# Mutating a nanobody against CPXM1

The target is human probable carboxypeptidase X1 (CPXM1): TGCPPLGLESLRVSDSRLEASSSQSFGLGPHRGRLNIQSGLEDGDLYDGAWCAEEQDADPWFQVDAGHPTRFSGVITQGRNSVWRYDWVTSYKVQFSNDSRTWWGSRNHSSGMDAVFPANSDPETPVLNLLPEPQVARFIRLLPQTWLQGGAPCLRAEILAC

The starting nanobody, numbered sequentially rather than by an antibody scheme: EVQLLESGGGEVQPGGSLRLSCAASGFTFSNYAISWYRQAPGKQREWVSTIYTGGKTNYAESVKGRFTISRDNAKNTLYLQMSSLRAEDTAVYYCARHDYTSGKSLYDYWGQGTLVTVKP

Modelled complex:
């Protein structure tokens, strides 16, 4: 059967292992990019419902440090579900690294180019993408390629790993 | 290219009813919380009502029970049904889109307003 969740949703992966290229604010930081996390309801709330990169970030990425070599097999994403504003990523690429400095991509076997995964079309429905080939690495990045027109690259995620 | 266009204002007698509309364009209307505000002559703009993503609503105490906010996401239109109108409700009414980034509540687009006059 499939590989289990790494633990973004369950908090087994601590906040300190999550990083991002940018964040619109602390309440939309990488620590909020966990599958099924829900936004708070109050103005000034530090608990929005996703990680969101800055709108002007030309190369957004969301990074998970598994802490050790890990066989990554899949990714589950959701959009931003907030009482104030919905946003979502519509496609992304995936990269891996052992040292967070040198990165290689998940490849599309038929084209030889980096695989582009279809992502979300609403704020809540989870979308699973199995990697074409599982990869052993310590770090995994999701790199939004497209997102809701007029919006921002926002996501929540879980990683499948053995 | 975001536009909010209010309509439906006019003169009414006390106790009367009026329905305001706000036509939205240039953005995915259903993805945003939208509010009504009003501004009486010589006074600051005051919040009237908000409808959130997902459909929950909230009202200022001064209008609770008399005004109803609603939205039609298929028509990209926000409504304010006003009843039991009083002289104090005389104001220019505006719709506004929230652009809440966590830690801040921002209103990034406003309509031109529609005047409601309740005769004394």
């Amino acid at each position: 059967t499939g590989c289990p969740p790494l633990g973004l949703e369950s908090l087994r992966v601590s906040d300190s292992r999550l990083e991002a290229s940018s964040s619109q604010s602390f309440g939309l930081g990488p620590h909020r990019g966990r599958l099924n996390i829900q936004s708070g309801l109050e103005d000034g709330d530090l608990y929005d419902g996703a990680w969101c990169a800055e709108e002007q970030d030309a190369d957004p990425w969301f990074q998970v440090d598994a802490g050790h070599p890990t066989r990554f097999s899949g990714v589950i994403t959701q959009g931003r579900n907030s009482v104030w504003r919905y946003d979502w990523v519509t496609s992304y690429k995936v990269q891996f690294s052992n040292d967070s400095r040198t990165w290689w991509g998940s490849r599309n076997h038929s084209s030889g180019m980096d695989a582009v995964f279809p992502a979300n079309s609403d704020p809540e429905t989870p979308v699973l993408n199995l990697l074409p080939e599982p990869q052993v690495a310590r770090f995994i990045r999701l790199l939004p390629q497209t997102w809701l027109q007029g919006g921002a690259p926002c996501l929540r995620a879980e990683i499948l790993a053995c | 290219e975001v536009q909010l266009l209010e309509s439906g204002g006019g003169e009414v007698q006390p106790g009367g009813s009026l329905r305001l509309s706000c036509a939205a364009s240039g953005f995915t209307f259903s993805n945003y919380a939208i509010s009504w505000y009003r501004q009486a002559p010589g006074k600051q703009r005051e919040w009237v009502s908000t409808i959130y993503t997902g459909g929950k609503t909230n009202y200022a105490e001064s209008v609770k029970g008399r005004f109803t906010i609603s939205r039609d996401n298929a028509k990209n239109t926000l409504y304010l049904q006003m009843s039991s109108l009083r002289a104090e409700d005389t104001a220019v009414y505006y719709c506004a889109r929230h652009d809440y980034t966590s830690g801040k509540s921002l209103y990034d687009y406003w309509g031109q307003g529609t005047l409601v006059t309740v005769k004394p």

All structures and binding outcomes here are computational predictions, and none has been measured.

1. What happens with Y52W+G103Y? The binder's Y52, in CDR2, rests against target V83 and W84, while G103 in CDR3 grazes target G44 and D45. The mutant ranks far lower and is dropped. It cannot be placed on the target with confidence, so its contacts offer no explanation, though one or both larger side chains may not fit.

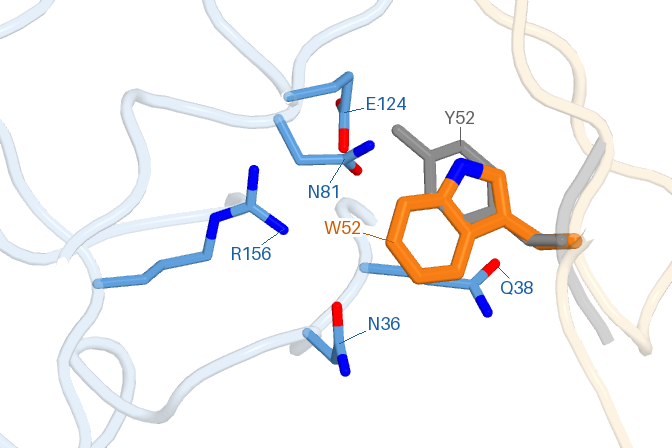
Y52W near target N36, Q38, N81, E124 and R156, with the parent overlaid on the new pose, the old side chain gray, the new one orange and target residues blue. Only one of the repeated predictions is pictured each time, with dashes for its possible hydrogen bonds; the text counts only contacts that most of the models share.

2. How does K104W+L106K fare in CDR3? The binder's K104 only brushes target D43, and L106 has no lasting contact. The pair is predicted to bind better and becomes the parent for the next round. W104 still just brushes D43 and K106 finds no partner, so the contacts leave the gain unexplained.

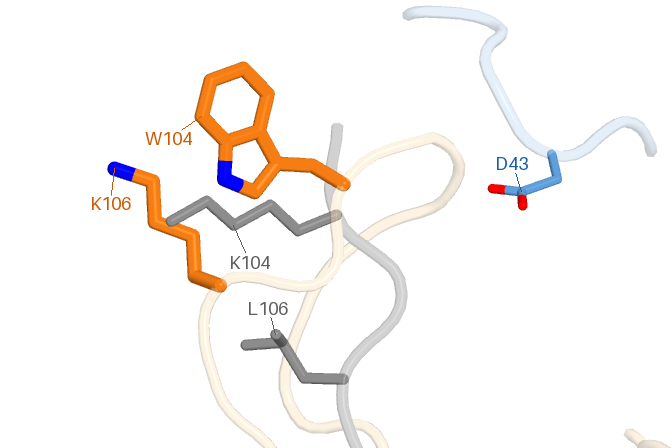
K104W+L106K, shown with target D43.

3. What if T101P+W104K+K106L adds a proline and reverses those mutations? The binder's T101 skims target S25 and L28, W104 skims target D43, and K106 is free of the target. The ranking is about level, and the parent stays. P101 settles against target W84, while K104 and L106 hold no contact. The binder shifts, and its T53 loses a hydrogen bond to the target's S82 backbone and its packing against V83. Gains and losses may cancel.

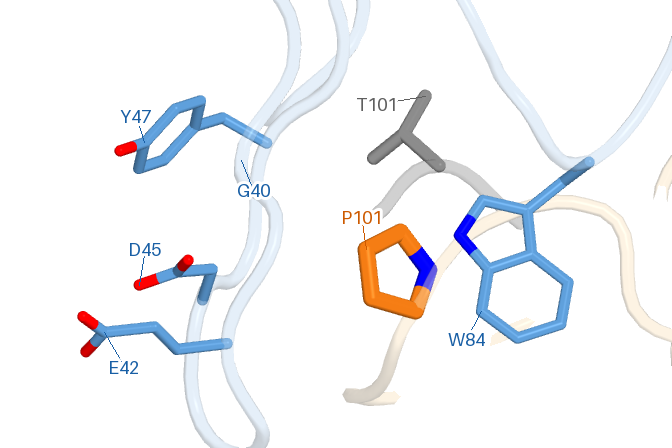
T101P with target G40, E42, D45, Y47 and W84, the parent overlaid on the new pose.

4. What does T50R+W104Y do? The binder's T50, in CDR2, has no stable partner, and W104 lightly touches target D43. The modelled interface improves, making this the new parent. R50 forms a salt bridge with D43 and lies against target W84, while Y104 makes no lasting contact. Arginine plausibly suits this spot because its long, positive side chain can meet both an acid and an aromatic ring, although this round does not separate the mutations.

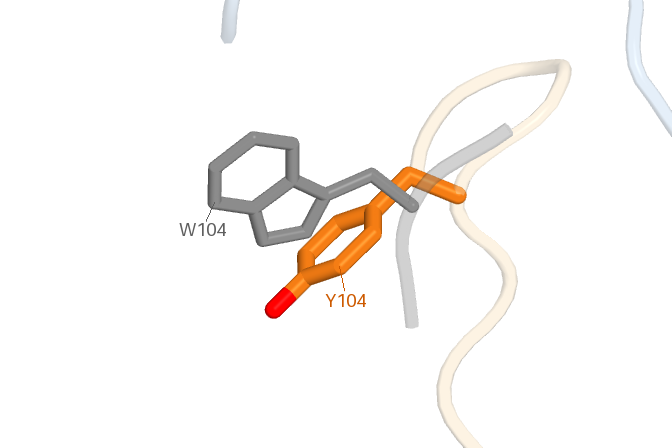
W104Y, with no target residue near enough to draw.

5. Does T101P+K106A change the picture? In this parent, binder T101 grazes target Q24 and S25, and K106 has no partner. Predicted binding is much the same, so neither mutation is kept. P101 again meets target W84 and the binder again moves, with its Y100 now hydrogen bonding to the backbone of target L46 and Y47. This looks like a different arrangement of similar quality.

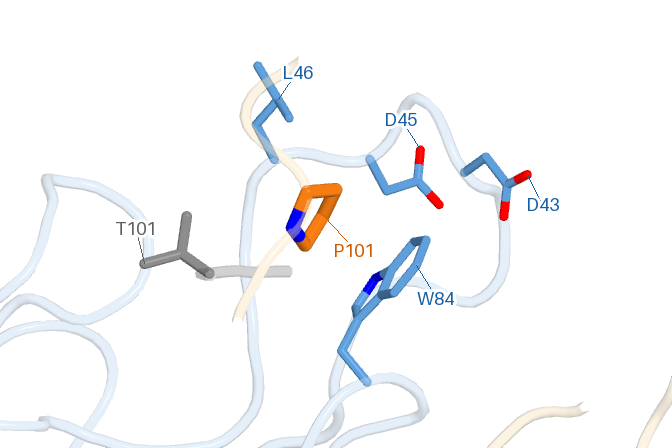
T101P with target D43, D45, L46 and W84, the parent overlaid on the new pose.

6. And what of T101P+Y104W+K106A? Among these binder positions, only T101 reaches the target, brushing Q24 and S25. The mutant ranks slightly lower and is set aside. In a shifted pose, P101 meets target W84, and W104 lies against target S25, G27 and L46. Binder D99 gains a backbone hydrogen bond to target R80 and packing against R85. Comparison with round 5 hints that tyrosine suits position 104 a little better in this setting, despite tryptophan's extra contacts.

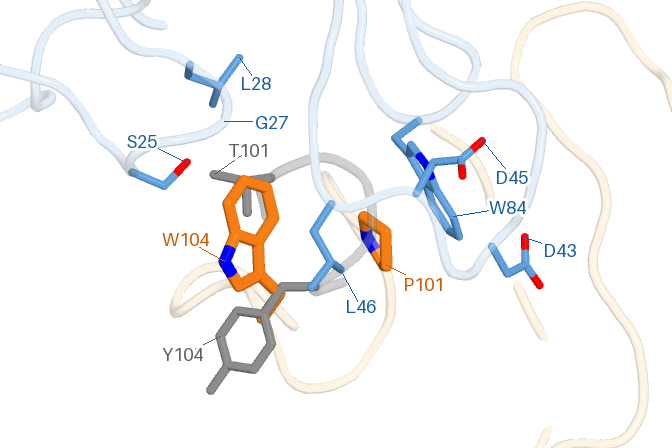
Y104W and T101P with target S25, G27, L28, D43, D45, L46 and W84.

7. Where does N31H+S105D land? The binder's N31, in CDR1, leans on target Y86 and shares a backbone hydrogen bond with it, while S105 sits against target W84. It lands about even with the parent, which is retained. H31 keeps the Y86 contacts and extends to target W88 and L148, but D105 lets go of W84. Elsewhere, binder N58 hydrogen bonds to target D43, and binder Y100 to the backbone of target D45 and L46. The added contacts may simply offset the lost packing.

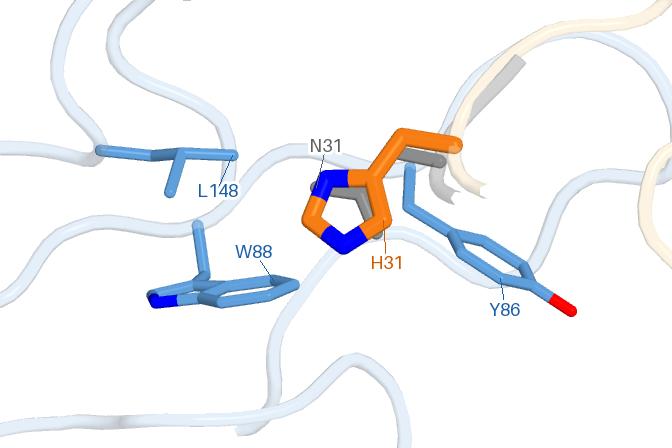
N31H beside target Y86, W88 and L148.

8. How does the interface respond to R50H+S102Y? The binder's R50 pairs with target D43 and rests on W84, while S102 just reaches target L46. This is a far poorer predicted binder, and it is discarded. H50 still touches W84, but the salt bridge is gone. Y102 lies against target Q24 and S25, and binder Y100 gains contacts along target E42 to G44. Histidine is shorter than arginine and mostly neutral, so the lost bridge is a likely cause, though the bulky Y102 could also be responsible.

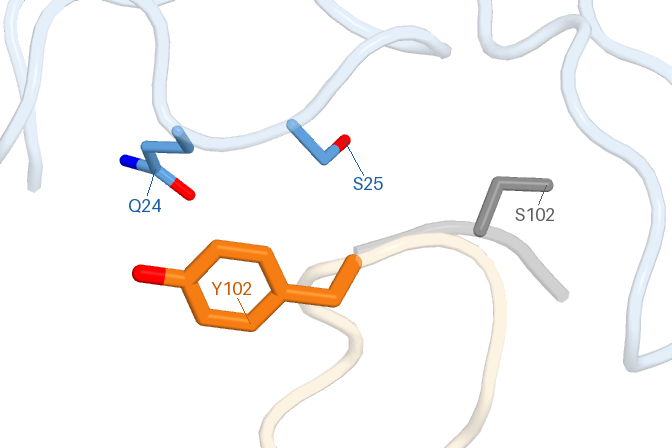
S102Y with target Q24 and S25, the parent overlaid on the new pose.

9. What comes of N58K+Y109I? Neither the binder's N58, in CDR2, nor its Y109, in CDR3, touches the target consistently. The mutant ranks slightly higher and takes over as parent. K58 joins R50 in a salt bridge to target D43, I109 stays out of contact, and binder Y100 gains a backbone hydrogen bond to target R80. More positive charge beside D43 is a reasonable explanation, but a contribution from Y109I cannot be excluded.

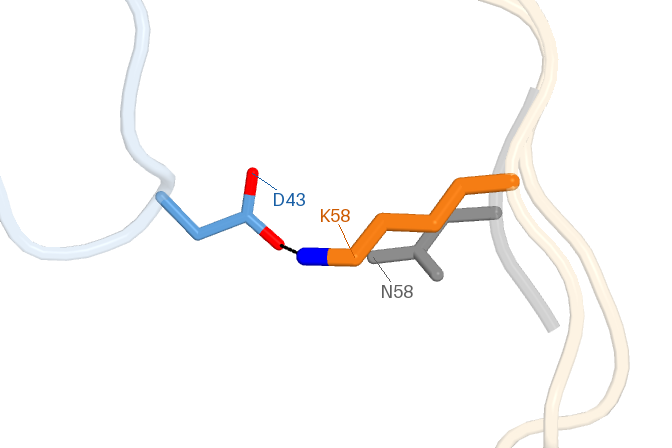
N58K beside target D43.

10. Does K58R alone make a difference? The binder's K58 is paired with target D43. With arginine, the design is predicted to bind slightly worse, so lysine stays. R58 keeps the salt bridge, and binder Y100 and S102 gain hydrogen bonds to the target backbone at D43 and G27, respectively. However, Y100 comes off target D48, and binder D99 ends up near the similarly negative target E55. These indirect changes may account for the small cost.

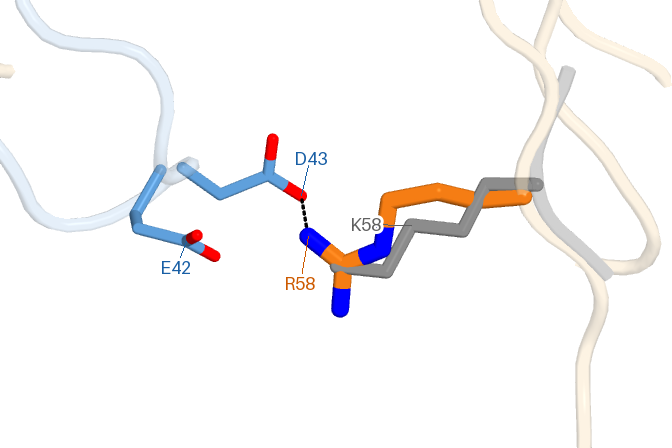
K58R with target E42 and D43.

11. How does N31H+Y100W+T101P compare? The binder's N31 now touches target Y86 and W88. Its Y100 rests on target D48 and W84, with a backbone hydrogen bond to R80, and its T101 skims target Q24, L28 and R85. The ranking hardly moves, and the parent stands. H31 adds target L148, W100 lies against target S25, G27, L28 and D48, and P101 takes up contact with W84. Binder K58 switches its salt bridge from target D43 to E42, suggesting that interactions are mostly being traded.

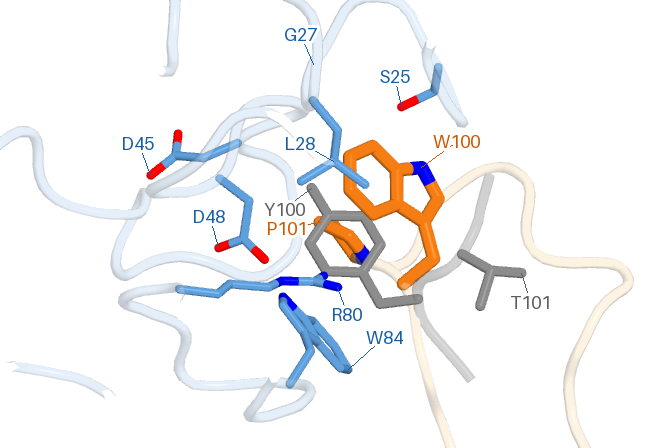
Y100W and T101P with target S25, G27, L28, D45, D48, R80 and W84.

12. What does N31H+S105D do in the current parent? The binder's N31 contacts target Y86 and W88, and S105 contacts target W84. Once more the modelled interface is about as good as before, and the pair is not adopted. H31 reaches target L148 while D105 loses W84, echoing round 7. New packing of binder K58 and Y104 against target D43 brings no evident net benefit.

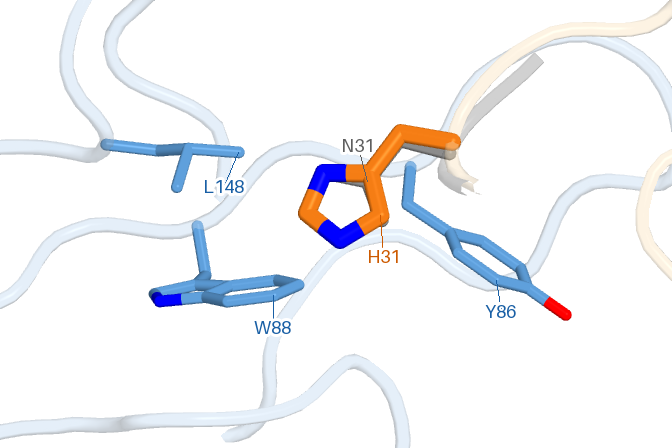
N31H with target Y86, W88 and L148.

13. What about Y100W by itself? The binder's Y100 lies against target D48 and W84, and its backbone hydrogen bonds to target R80. Predicted binding is essentially unchanged, so tyrosine remains. W100 spreads over target G27, L28, L46, Y47, D48 and W84, but lacks the R80 bond. The site appears to accept either aromatic ring without rewarding the larger one.

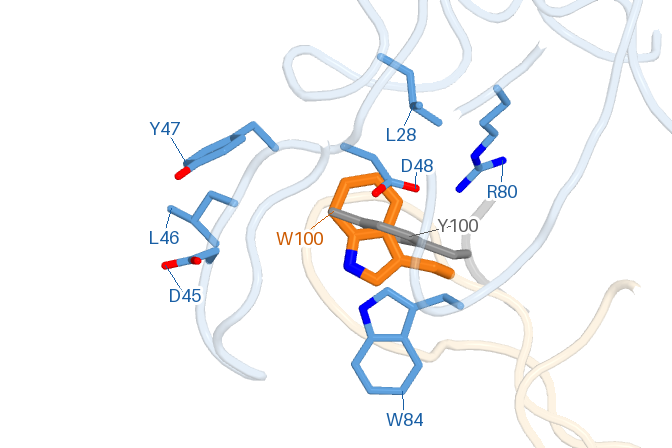
Y100W among target L28, D45, L46, Y47, D48, R80 and W84.

14. How does Y100W+K106A turn out? The binder's Y100 starts from the same contacts with target D48, R80 and W84, and K106 has no stable partner. The mutant ranks alongside the parent and does not replace it. W100 covers the same broad patch, this time keeping the R80 bond, and binder T101 gains a backbone hydrogen bond to target S25. A106 remains unengaged. The missing R80 bond therefore probably does not mask a gain in round 13, and lysine seems dispensable at position 106 here.

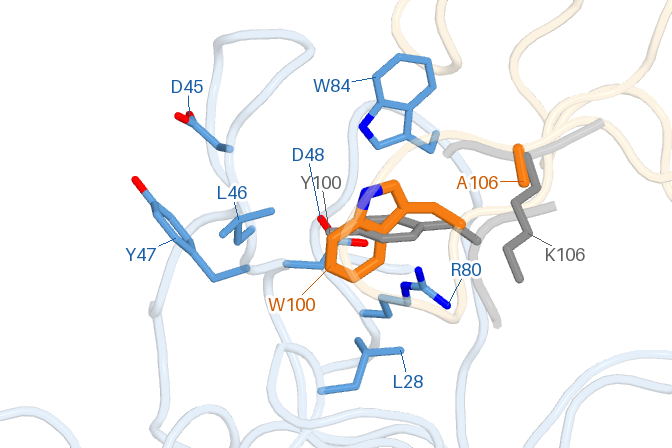
Y100W+K106A with target L28, D45, L46, Y47, D48, R80 and W84.

The best design overall comes from round 9 and carries T50R+N58K+K104Y+L106K+Y109I. It ranks far higher than the starting nanobody, though confidence in its predicted interface is only moderate.

Its sequence: EVQLLESGGGEVQPGGSLRLSCAASGFTFSNYAISWYRQAPGKQREWVSRIYTGGKTKYAESVKGRFTISRDNAKNTLYLQMSSLRAEDTAVYYCARHDYTSGYSKYDIWGQGTLVTVKP

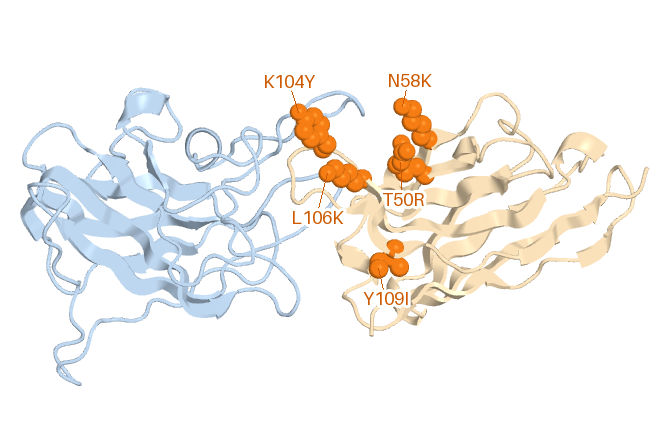
The final complex, with the target pale blue, the binder pale orange and side chains that differ from the start as orange spheres.

The predictions favor a binder that holds the target's S82 to Y86 loop and surrounds W84. Binder N31, A33 and T53 make backbone hydrogen bonds to this loop, while A33, R50, Y52, T53, H98, Y100 and S105 cluster around the tryptophan. The binder's aromatic Y32 and acidic D99 engage target R85. The models also favor positive side chains beside target D43, with arginine at binder position 50 and, by a small margin over arginine, lysine at 58.

Binder position 31 tolerates asparagine or histidine, and position 100 tyrosine or tryptophan, but wider contact alone does not raise the ranking. The predictions argue most strongly against enlarging binder positions 52 and 103 together, and against giving up the R50 salt bridge while adding bulk at 102, though neither loss can be pinned on a single mutation.